Trial notes on a nanobody against nucleoid-associated protein BN742_01241

The target was nucleoid-associated protein BN742_01241 from Bacillota, in a sequence that may be one domain of it: MNMNMLMQQAQKMQKEMEKAQKELEEKVFEIKSAGGGIVIVIKGSKEILSIQVDDELIDKDEKEMLQDMIVVAVNEAIKTVLDEEQKILSKQTSGIRMSGLF

The starting binder was a nanobody, with residues numbered sequentially along the chain: QVQLVESGGSLVQPGGSLRLSCAASGRTSSIFAVGWFRQAPGKEREFVAAILWSTGYTNYADSAKGRFTLSRDNTKNTVYLQMNSLKPDDTAVYYCAAVETDTNIRRASDYDYWGQGTQVTVSS

Here is the predicted structure of the unmutated complex.
Amino acid sequence: MNMNMLMQQAQKMQKEMEKAQKELEEKVFEIKSAGGGIVIVIKGSKEILSIQVDDELIDKDEKEMLQDMIVVAVNEAIKTVLDEEQKILSKQTSGIRMSGLF
Amino acid sequence: QVQLVESGGSLVQPGGSLRLSCAASGRTSSIFAVGWFRQAPGKEREFVAAILWSTGYTNYADSAKGRFTLSRDNTKNTVYLQMNSLKPDDTAVYYCAAVETDTNIRRASDYDYWGQGTQVTVSS
């Protein structure tokens, strides 16, 4: 086992993860919720860029329903970004478990 | 399987205005974003503006903010770039481009479909 090779491998993995994370942060996602009645535009950095609500959902007697639908849509958008982050993490760590550190 | 045709490029005086059109055909329901890029002689292609096909959310390069407005007409599958207060530095071939997936909408290499380009010339 070569300690210098293990250190170089860890440094390479860290740089690859940082690059993948930066690329994700610049991606733009569009999440359609409530059958397309609510659309969230979000960056991979989790910055919400816009929320669009179909006029058909705007009814002041149904305000709480609209609020609940917006909560669902925002959580769906955040989950989409979190799932993409998890895919990056899973790809980067799968090689390390087989590398011989253990 | 998406085709794009630009139009509206012309010669115009400084301070003038132009409206460019990008007509999309083919599988237009699959479009995620349409972007405008430009390339001046001897320079690299640069981002101008992009619009998300479904929502109409727009993003602009700093050089375009306040002067250019990007909009969409879904009934005609057409994106418009309204260019006001034109300057000689805006002289370029303008390209529209489309991409079908979530992406970095400012990066030209992420776009899959490109139009032929339309020449804009701003001269005194």

Every structure, contact and binding outcome in these notes was computed from models, and none was measured.

Trial 1 tested F32L/Y57H/R107F on the starting design, which served as the first baseline. In that baseline, the binder's Phe32 in CDR1 lay against the target's Val28, Tyr57 in CDR2 covered the target's Val41 and Leu49, and Arg107 in CDR3 formed a salt bridge with the target's Glu23. Predicted binding to the target under F32L/Y57H/R107F was impaired by a wide margin, so the baseline stayed as it was. The model gave no reliable placement for Leu32, His57 or Phe107. One likely factor was that His57 is smaller and more polar than Tyr, a poorer cover for Val41 and Leu49, but three changes were made together and none could be blamed alone.

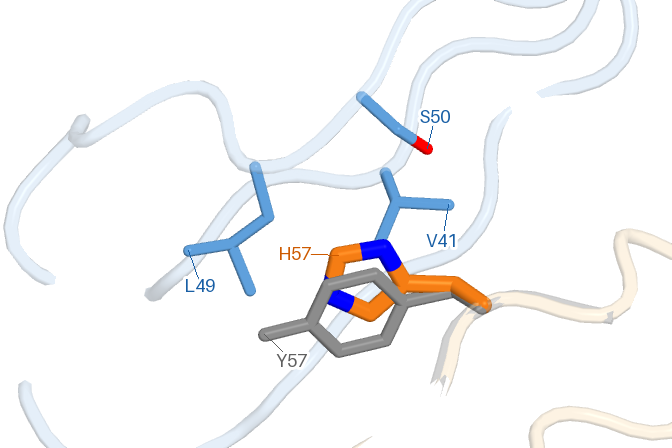
Close-up of Y57H laid onto the earlier design's pose, with the old side chain in gray, the new one in orange and the target's Val41, Leu49 and Ser50 in blue. Throughout, dashed lines are the polar contacts of just the one model drawn; the text counts only contacts that most of the models share.

Trial 2 tested T103L/N104R, two neighbors in CDR3. The binder's Thr103 paired backbone to backbone with the target's Val28, and Asn104 sat against the target's Glu26. T103L/N104R was predicted to weaken binding to the target severely, and the baseline was kept. The new contacts could not be read with any certainty. Arg104 might have been expected to suit the negative charge of Glu26, yet no such benefit appeared. Both new side chains are larger than the old ones, so crowding was a possible cause.

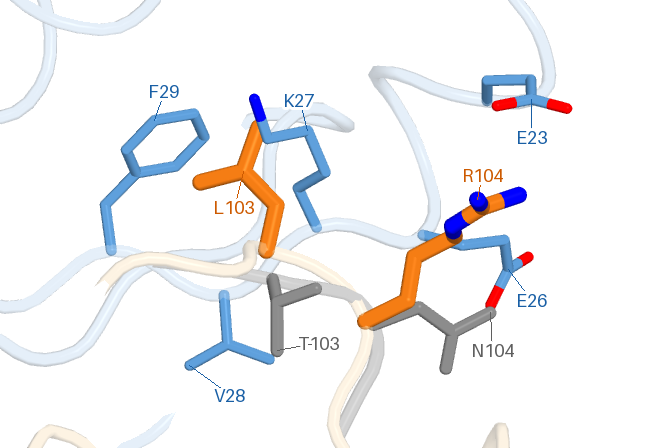
Close-up of T103L and N104R laid onto the earlier design's pose, near the target's Glu23, Glu26, Lys27, Val28 and Phe29.

Trial 3 tested Y57Q/T103F. It returned to Tyr57, which rested on the target's Val41 and Leu49, and to Thr103, whose backbone was paired with that of Val28. When Y57Q/T103F was introduced into the baseline, predicted binding to the target declined by a large amount, and neither change was carried forward. Neither new residue could be placed dependably. Gln57 has a polar, non-aromatic side chain, which probably suited the nonpolar Val41 and Leu49 less well than Tyr did, though the share due to T103F stayed unknown.

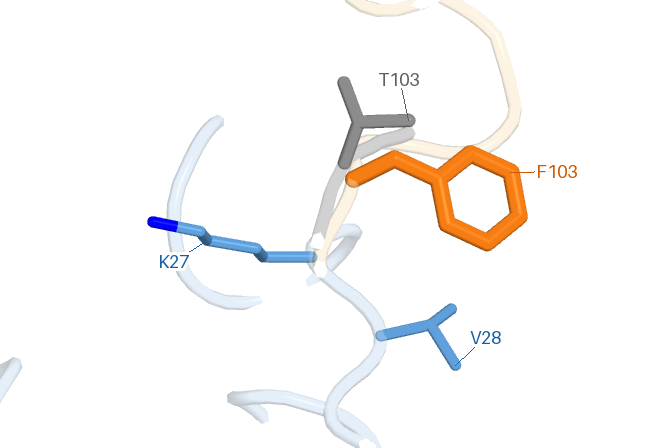
Close-up of T103F, with the target's Lys27 and Val28.

Trial 4 tested F32L/T55V/D102N. Phe32 lay against the target's Val28, and Asp102 in CDR3 lay against the target's Phe29. Thr55 in CDR2 was the busiest of the three: it hydrogen-bonded to Glu30, touched Glu30, Val39, Val41 and Gln52, and made a further hydrogen bond to Gln52 through its own backbone. Predicted binding to the target under F32L/T55V/D102N was strongly impaired, and the baseline did not change. The model was too uncertain to show what replaced the old contacts. Leu32 lacks the aromatic ring that Phe32 set against Val28, which may have contributed, but the trial did not separate the three changes.

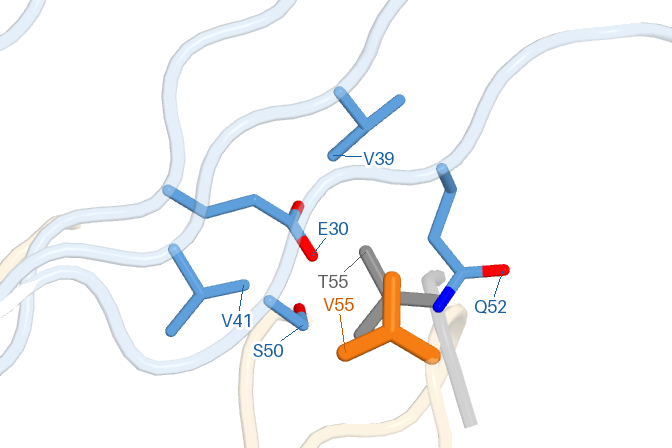
Close-up of T55V, with the target's Glu30, Val39, Val41, Ser50 and Gln52.

Trial 5 tested F32Y/D102F, again at the residues facing the target's Val28 and Phe29. Tyr32 would keep the aromatic ring and add a hydroxyl, while Phe102 would exchange a negative charge for a large nonpolar ring. F32Y/D102F was predicted to weaken binding to the target by a large margin, so the baseline was retained. No trustworthy contacts emerged for either residue. The bulk of Phe102 in place of the smaller Asp was one possible reason. An aromatic side chain near Phe29 was evidently not enough to help in this pairing.

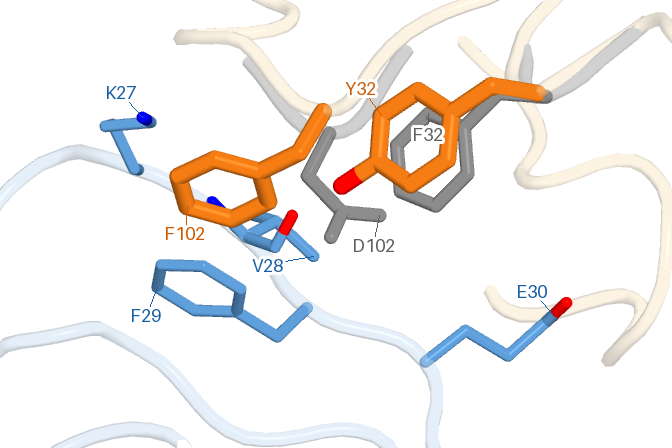
Close-up of D102F and F32Y laid onto the earlier design's pose, near the target's Lys27, Val28, Phe29 and Glu30.

Trial 6 tested S54F/G56M/Y57M, all in CDR2. Ser54 only grazed the target's Glu30 and Lys32, Gly56 came just within reach of Gln52, and Tyr57 covered Val41 and Leu49. When S54F/G56M/Y57M was introduced into the baseline, predicted binding to the target declined greatly, and the earlier design stayed in place. The positions of the new side chains were left unresolved. Phe54 would put a nonpolar ring beside two charged residues, Glu30 and Lys32, a likely mismatch, although the other two changes could have mattered as much.

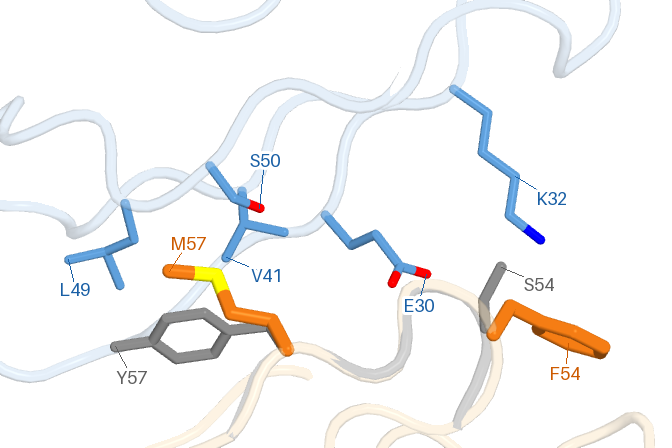
Close-up of Y57M and S54F laid onto the earlier design's pose, near the target's Glu30, Lys32, Val41, Leu49 and Ser50.

Trial 7 tested G56E/D102S. Gly56 had only a marginal contact with the target's Gln52, and Asp102 lay against the target's Phe29. Predicted binding to the target under G56E/D102S was improved, and both changes entered the new baseline. The side chain of Ser102 now hydrogen-bonded to the backbone of Val28 while staying against Phe29. Glu56 held no steady contact, but nearby Ser54, itself unchanged, gained a hydrogen bond to Lys32. The small, polar Ser102 probably helped through its new bond, though G56E was not tested apart from it.

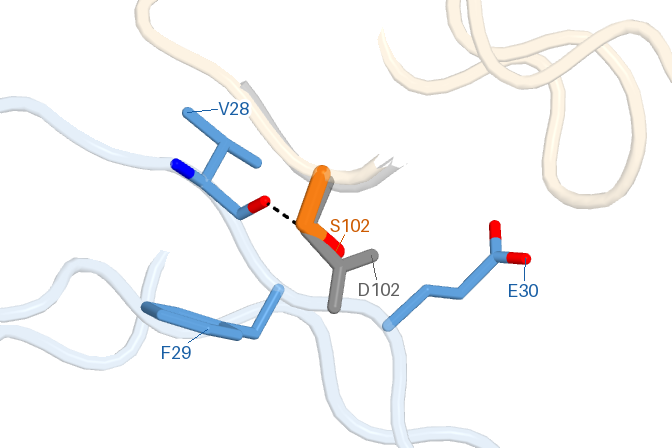
Close-up of D102S, with the target's Val28, Phe29 and Glu30.

Trial 8 tested T55R/S102D/T103A on the new baseline. Thr55 now hydrogen-bonded to the target's Glu30 with both side chain and backbone, kept its backbone bond to Gln52, and still touched Val39 and Val41. Ser102 held the backbone of Val28 and lay against Phe29, and Thr103 kept its backbone pairing with Val28. T55R/S102D/T103A was predicted to weaken binding to the target markedly, and the baseline was unchanged. None of the three new residues had a dependable position. Arg55 is much larger than Thr and may not have fitted the space, but S102D also reversed part of trial 7, so the cause remained mixed.

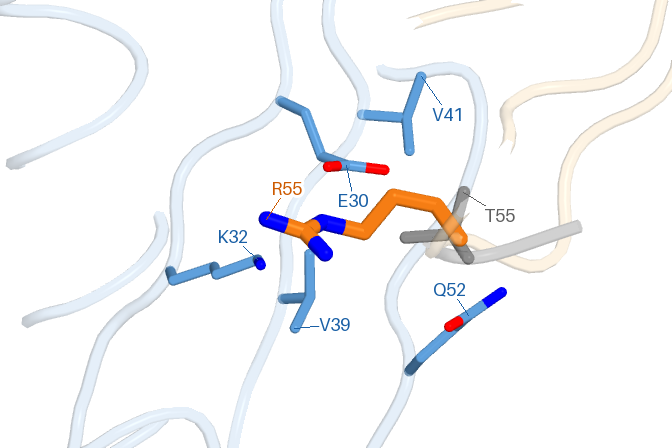
Close-up of T55R laid onto the earlier design's pose, near the target's Glu30, Lys32, Val39, Val41 and Gln52.

Trial 9 tested L52I/S102D/I105M. Leu52 in CDR2 lay against the target's Val28 and Val41, Ser102 bonded to the backbone of Val28 and touched Phe29, and Ile105 in CDR3 also rested on Val28. When L52I/S102D/I105M was introduced into the baseline, predicted binding to the target fell sharply, and the baseline was kept. The resulting contacts could not be established. Ile52 and Met105 both remained nonpolar, so the return of a negative charge at 102 was the plainest chemical difference and a possible contributor, not a proven one.

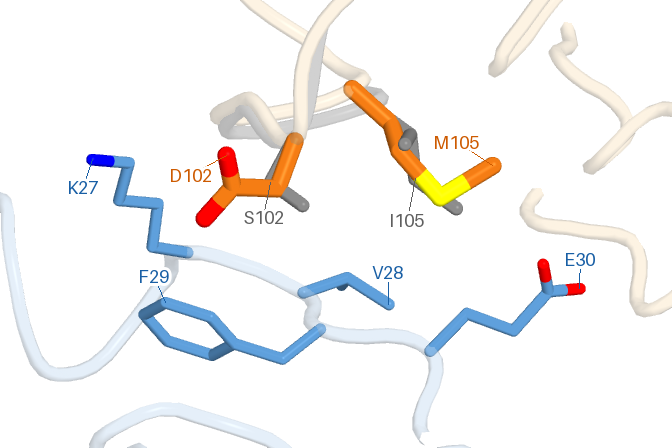
Close-up of S102D and I105M, with the target's Lys27, Val28, Phe29 and Glu30.

Trial 10 tested T55S/T103Y. Thr55 carried its broad set of contacts with the target's Glu30, Val39, Val41 and Gln52, and Thr103 was paired with the backbone of Val28. Predicted binding to the target under T55S/T103Y was heavily impaired, and neither change was adopted. Ser55 kept its contacts with Glu30 but lost those with Val39, Val41 and Gln52. Tyr103 paired with the backbone of Lys27 instead of Val28, and Ser102 lost its contacts with Val28 and Phe29. The much larger Tyr103 may have pushed this part of CDR3 out of place.

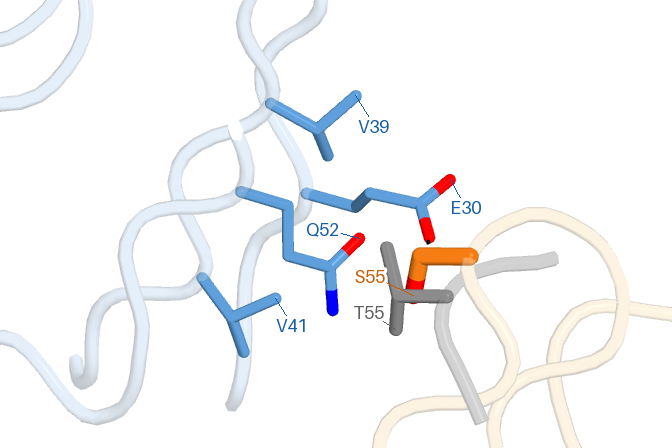
Close-up of T55S, with the target's Glu30, Val39, Val41 and Gln52.

Trial 11 tested S54R/T55A. Ser54 hydrogen-bonded to the target's Lys32, and Thr55 again had its contacts with Glu30, Val39, Val41 and Gln52. S54R/T55A was predicted to weaken binding to the target by a large margin, so the baseline stood. Ala55 retained a backbone hydrogen bond to Glu30 and some contact with it, while the binder's Glu56 picked up contact with Gln52. Arg54 ended close to Lys32, and repulsion between two positive charges was a likely part of the loss. The effect of T55A was not isolated.

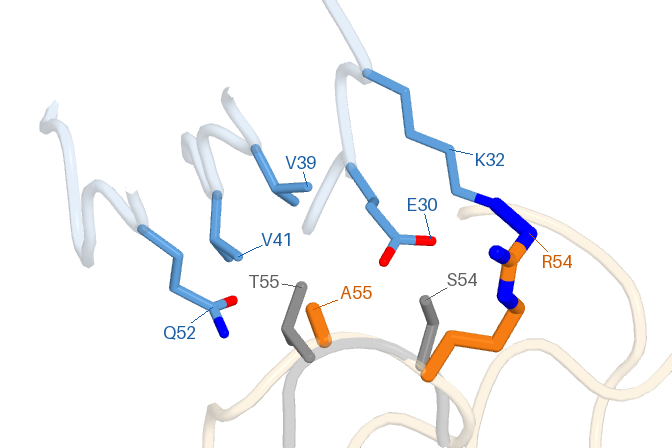
Close-up of T55A and S54R, with the target's Glu30, Lys32, Val39, Val41 and Gln52.

Trial 12 tested S54N/N104S. Ser54 held its hydrogen bond to the target's Lys32, and Asn104 lay against Glu26. When S54N/N104S was introduced into the baseline, predicted binding to the target declined plainly, and the baseline carried on. Ser104 still lay against Glu26, whereas Asn54 lost the bond to Lys32 and only skimmed Glu30. The contacts therefore pointed more toward position 54, where the larger Asn seemed to fit less well than Ser, but the two changes were not tried separately.

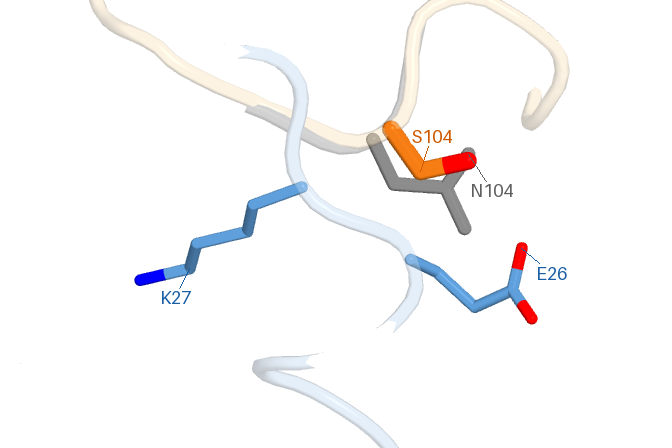
Close-up of N104S, with the target's Glu26 and Lys27.

Trial 13 tested L52Y/S54G/T55S. Leu52 rested on the target's Val28 and Val41, Ser54 was bonded to Lys32, and Thr55 spanned Glu30, Val39, Val41 and Gln52. Predicted binding to the target under L52Y/S54G/T55S was badly impaired, and the baseline was not altered. The new arrangement was too uncertain to interpret. Gly54 has no side chain with which to replace the serine's bond to Lys32, a probable cost, while the bulkier Tyr52 may have added its own.

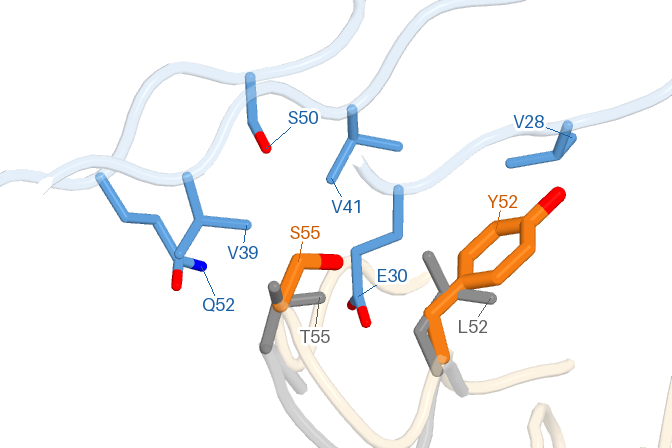
Close-up of T55S and L52Y laid onto the earlier design's pose, near the target's Val28, Glu30, Val39, Val41, Ser50 and Gln52.

Trial 14 tested L52F/N104Q/I105E. Leu52 covered the target's Val28 and Val41, Asn104 sat by Glu26, and Ile105 rested on Val28. L52F/N104Q/I105E was predicted to weaken binding to the target substantially, and the baseline was preserved. No new contact could be assigned with assurance. Glu105 would set a negative charge against nonpolar Val28, a likely handicap, but again the three changes could not be told apart.

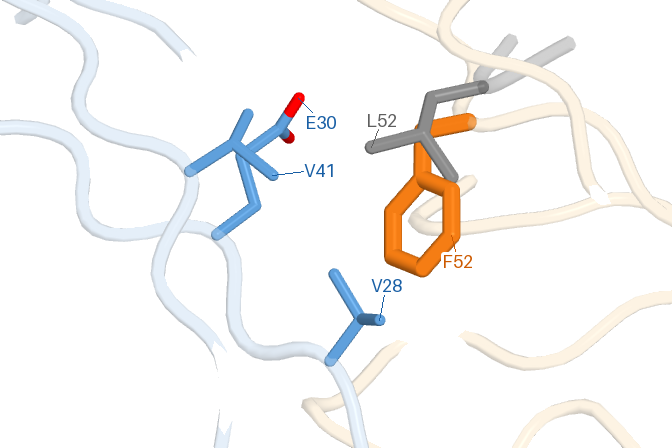
Close-up of L52F, with the target's Val28, Glu30 and Val41.

Trial 15 tested T55A/E56G/E100D. Thr55 had its usual contacts with the target's Glu30, Val39, Val41 and Gln52, while Glu56 and Glu100, the latter in CDR3, held no steady contact. When T55A/E56G/E100D was introduced into the baseline, predicted binding to the target improved, and all three changes became part of the new baseline. Ala55 touched Glu30 and kept its backbone hydrogen bond to Gln52, but lost the wider contacts of Thr. Ser54 added a hydrogen bond to Glu30. Gly56, a return to the starting residue, and Asp100 made no steady contact. The contacts did not fully explain the gain, since Ala55 itself touched less than Thr55 had.

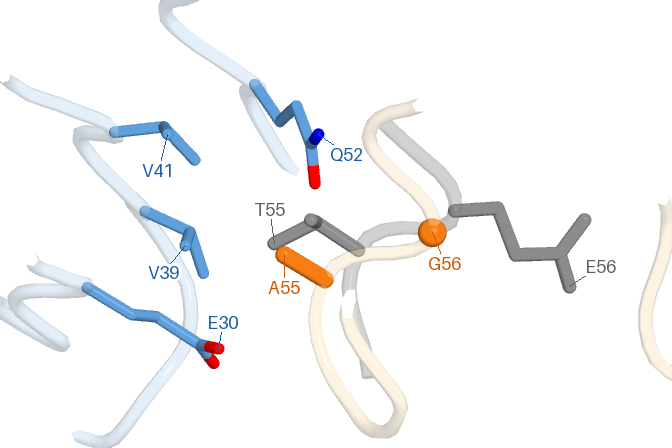
Close-up of T55A and E56G, with the target's Glu30, Val39, Val41 and Gln52.

Trial 16 tested R107L/S109E. Arg107 formed the salt bridge with the target's Glu23, and Ser109, also in CDR3, had no steady contact. Predicted binding to the target under R107L/S109E was preserved at about the same level, and with no gain to carry forward the baseline stayed. Neither Leu107 nor Glu109 made a steady contact. The salt bridge with Glu23 therefore seemed to add little in this setting, unless S109E offset its loss in a way the contacts did not show.

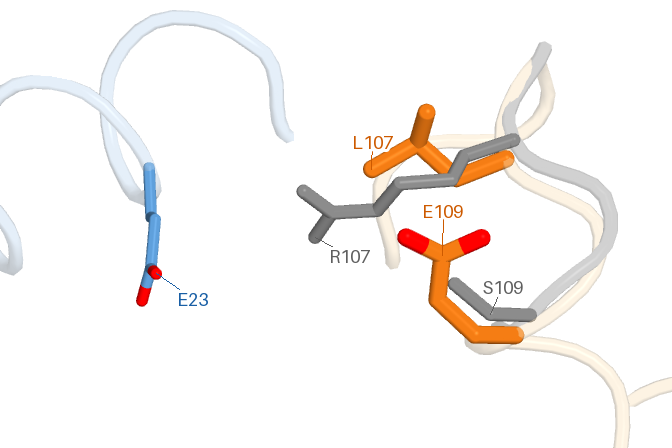
Close-up of R107L and S109E, with the target's Glu23.

Trial 17 tested S54H/R107K. Ser54 was hydrogen-bonded to both Glu30 and Lys32 of the target, and Arg107 was bridged to Glu23. S54H/R107K was predicted to weaken binding to the target, a plain loss, and the baseline was kept. His54 had only slight contact with Glu30 and Lys32, and Lys107 did not hold Glu23 steadily despite its positive charge. The bulkier His54 probably could not replace the compact bonding of Ser, though R107K may also have played a part.

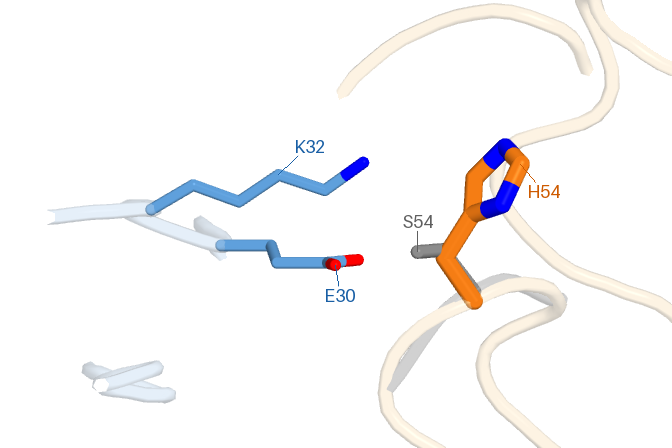
Close-up of S54H, with the target's Glu30 and Lys32.

The best design was therefore the baseline set in trial 15, which differed from the start by T55A/E100D/D102S. Its predicted binding was far better than that of the starting design, and its modelled interface carried moderate confidence: QVQLVESGGSLVQPGGSLRLSCAASGRTSSIFAVGWFRQAPGKEREFVAAILWSAGYTNYADSAKGRFTLSRDNTKNTVYLQMNSLKPDDTAVYYCAAVDTSTNIRRASDYDYWGQGTQVTVSS

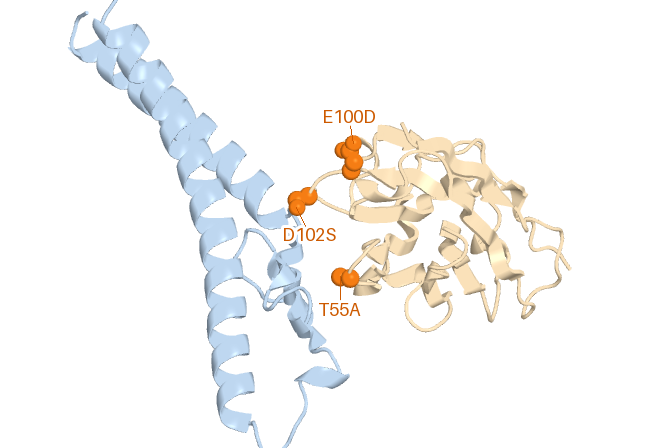
The whole final complex, with the target in pale blue, the binder in pale orange and the side chains that differ from the start as orange spheres.

Taken together, the predictions favored a binder that sets nonpolar side chains against the target's Val28, Val41 and Leu49. Phe32, Leu52, Tyr57 and Ile105 filled that role, and every combination that altered one of them lost heavily, even when the replacement was also nonpolar. Because those changes always came in company, the need for each exact residue remains an inference.

Beside Glu30 and Lys32, the predictions favored a small polar residue at 54. Ser bonded to both, while Arg, Asn, Gly, His and Phe all appeared in losing combinations. Position 55 seemed to want a small residue: Ala was in the best design, yet it also appeared in a losing pair with S54R, so its neighbors matter. At 102, Ser suited the backbone of Val28 and the face of Phe29, and no combination with Asp, Asn or Phe there improved on its baseline. Thr103 is best left alone, since its backbone pairs with Val28 and every combination that changed it lost heavily. Asn104 met Glu26; Ser kept that contact, but no change there came with a gain. Arg107 looked the most open to change, because its salt bridge with Glu23 could go without a predicted penalty when S109E was also present.

The things to avoid, on these predictions, are bulk at 54, 55 and 103, positive charge beside Lys32, and charge set against Val28.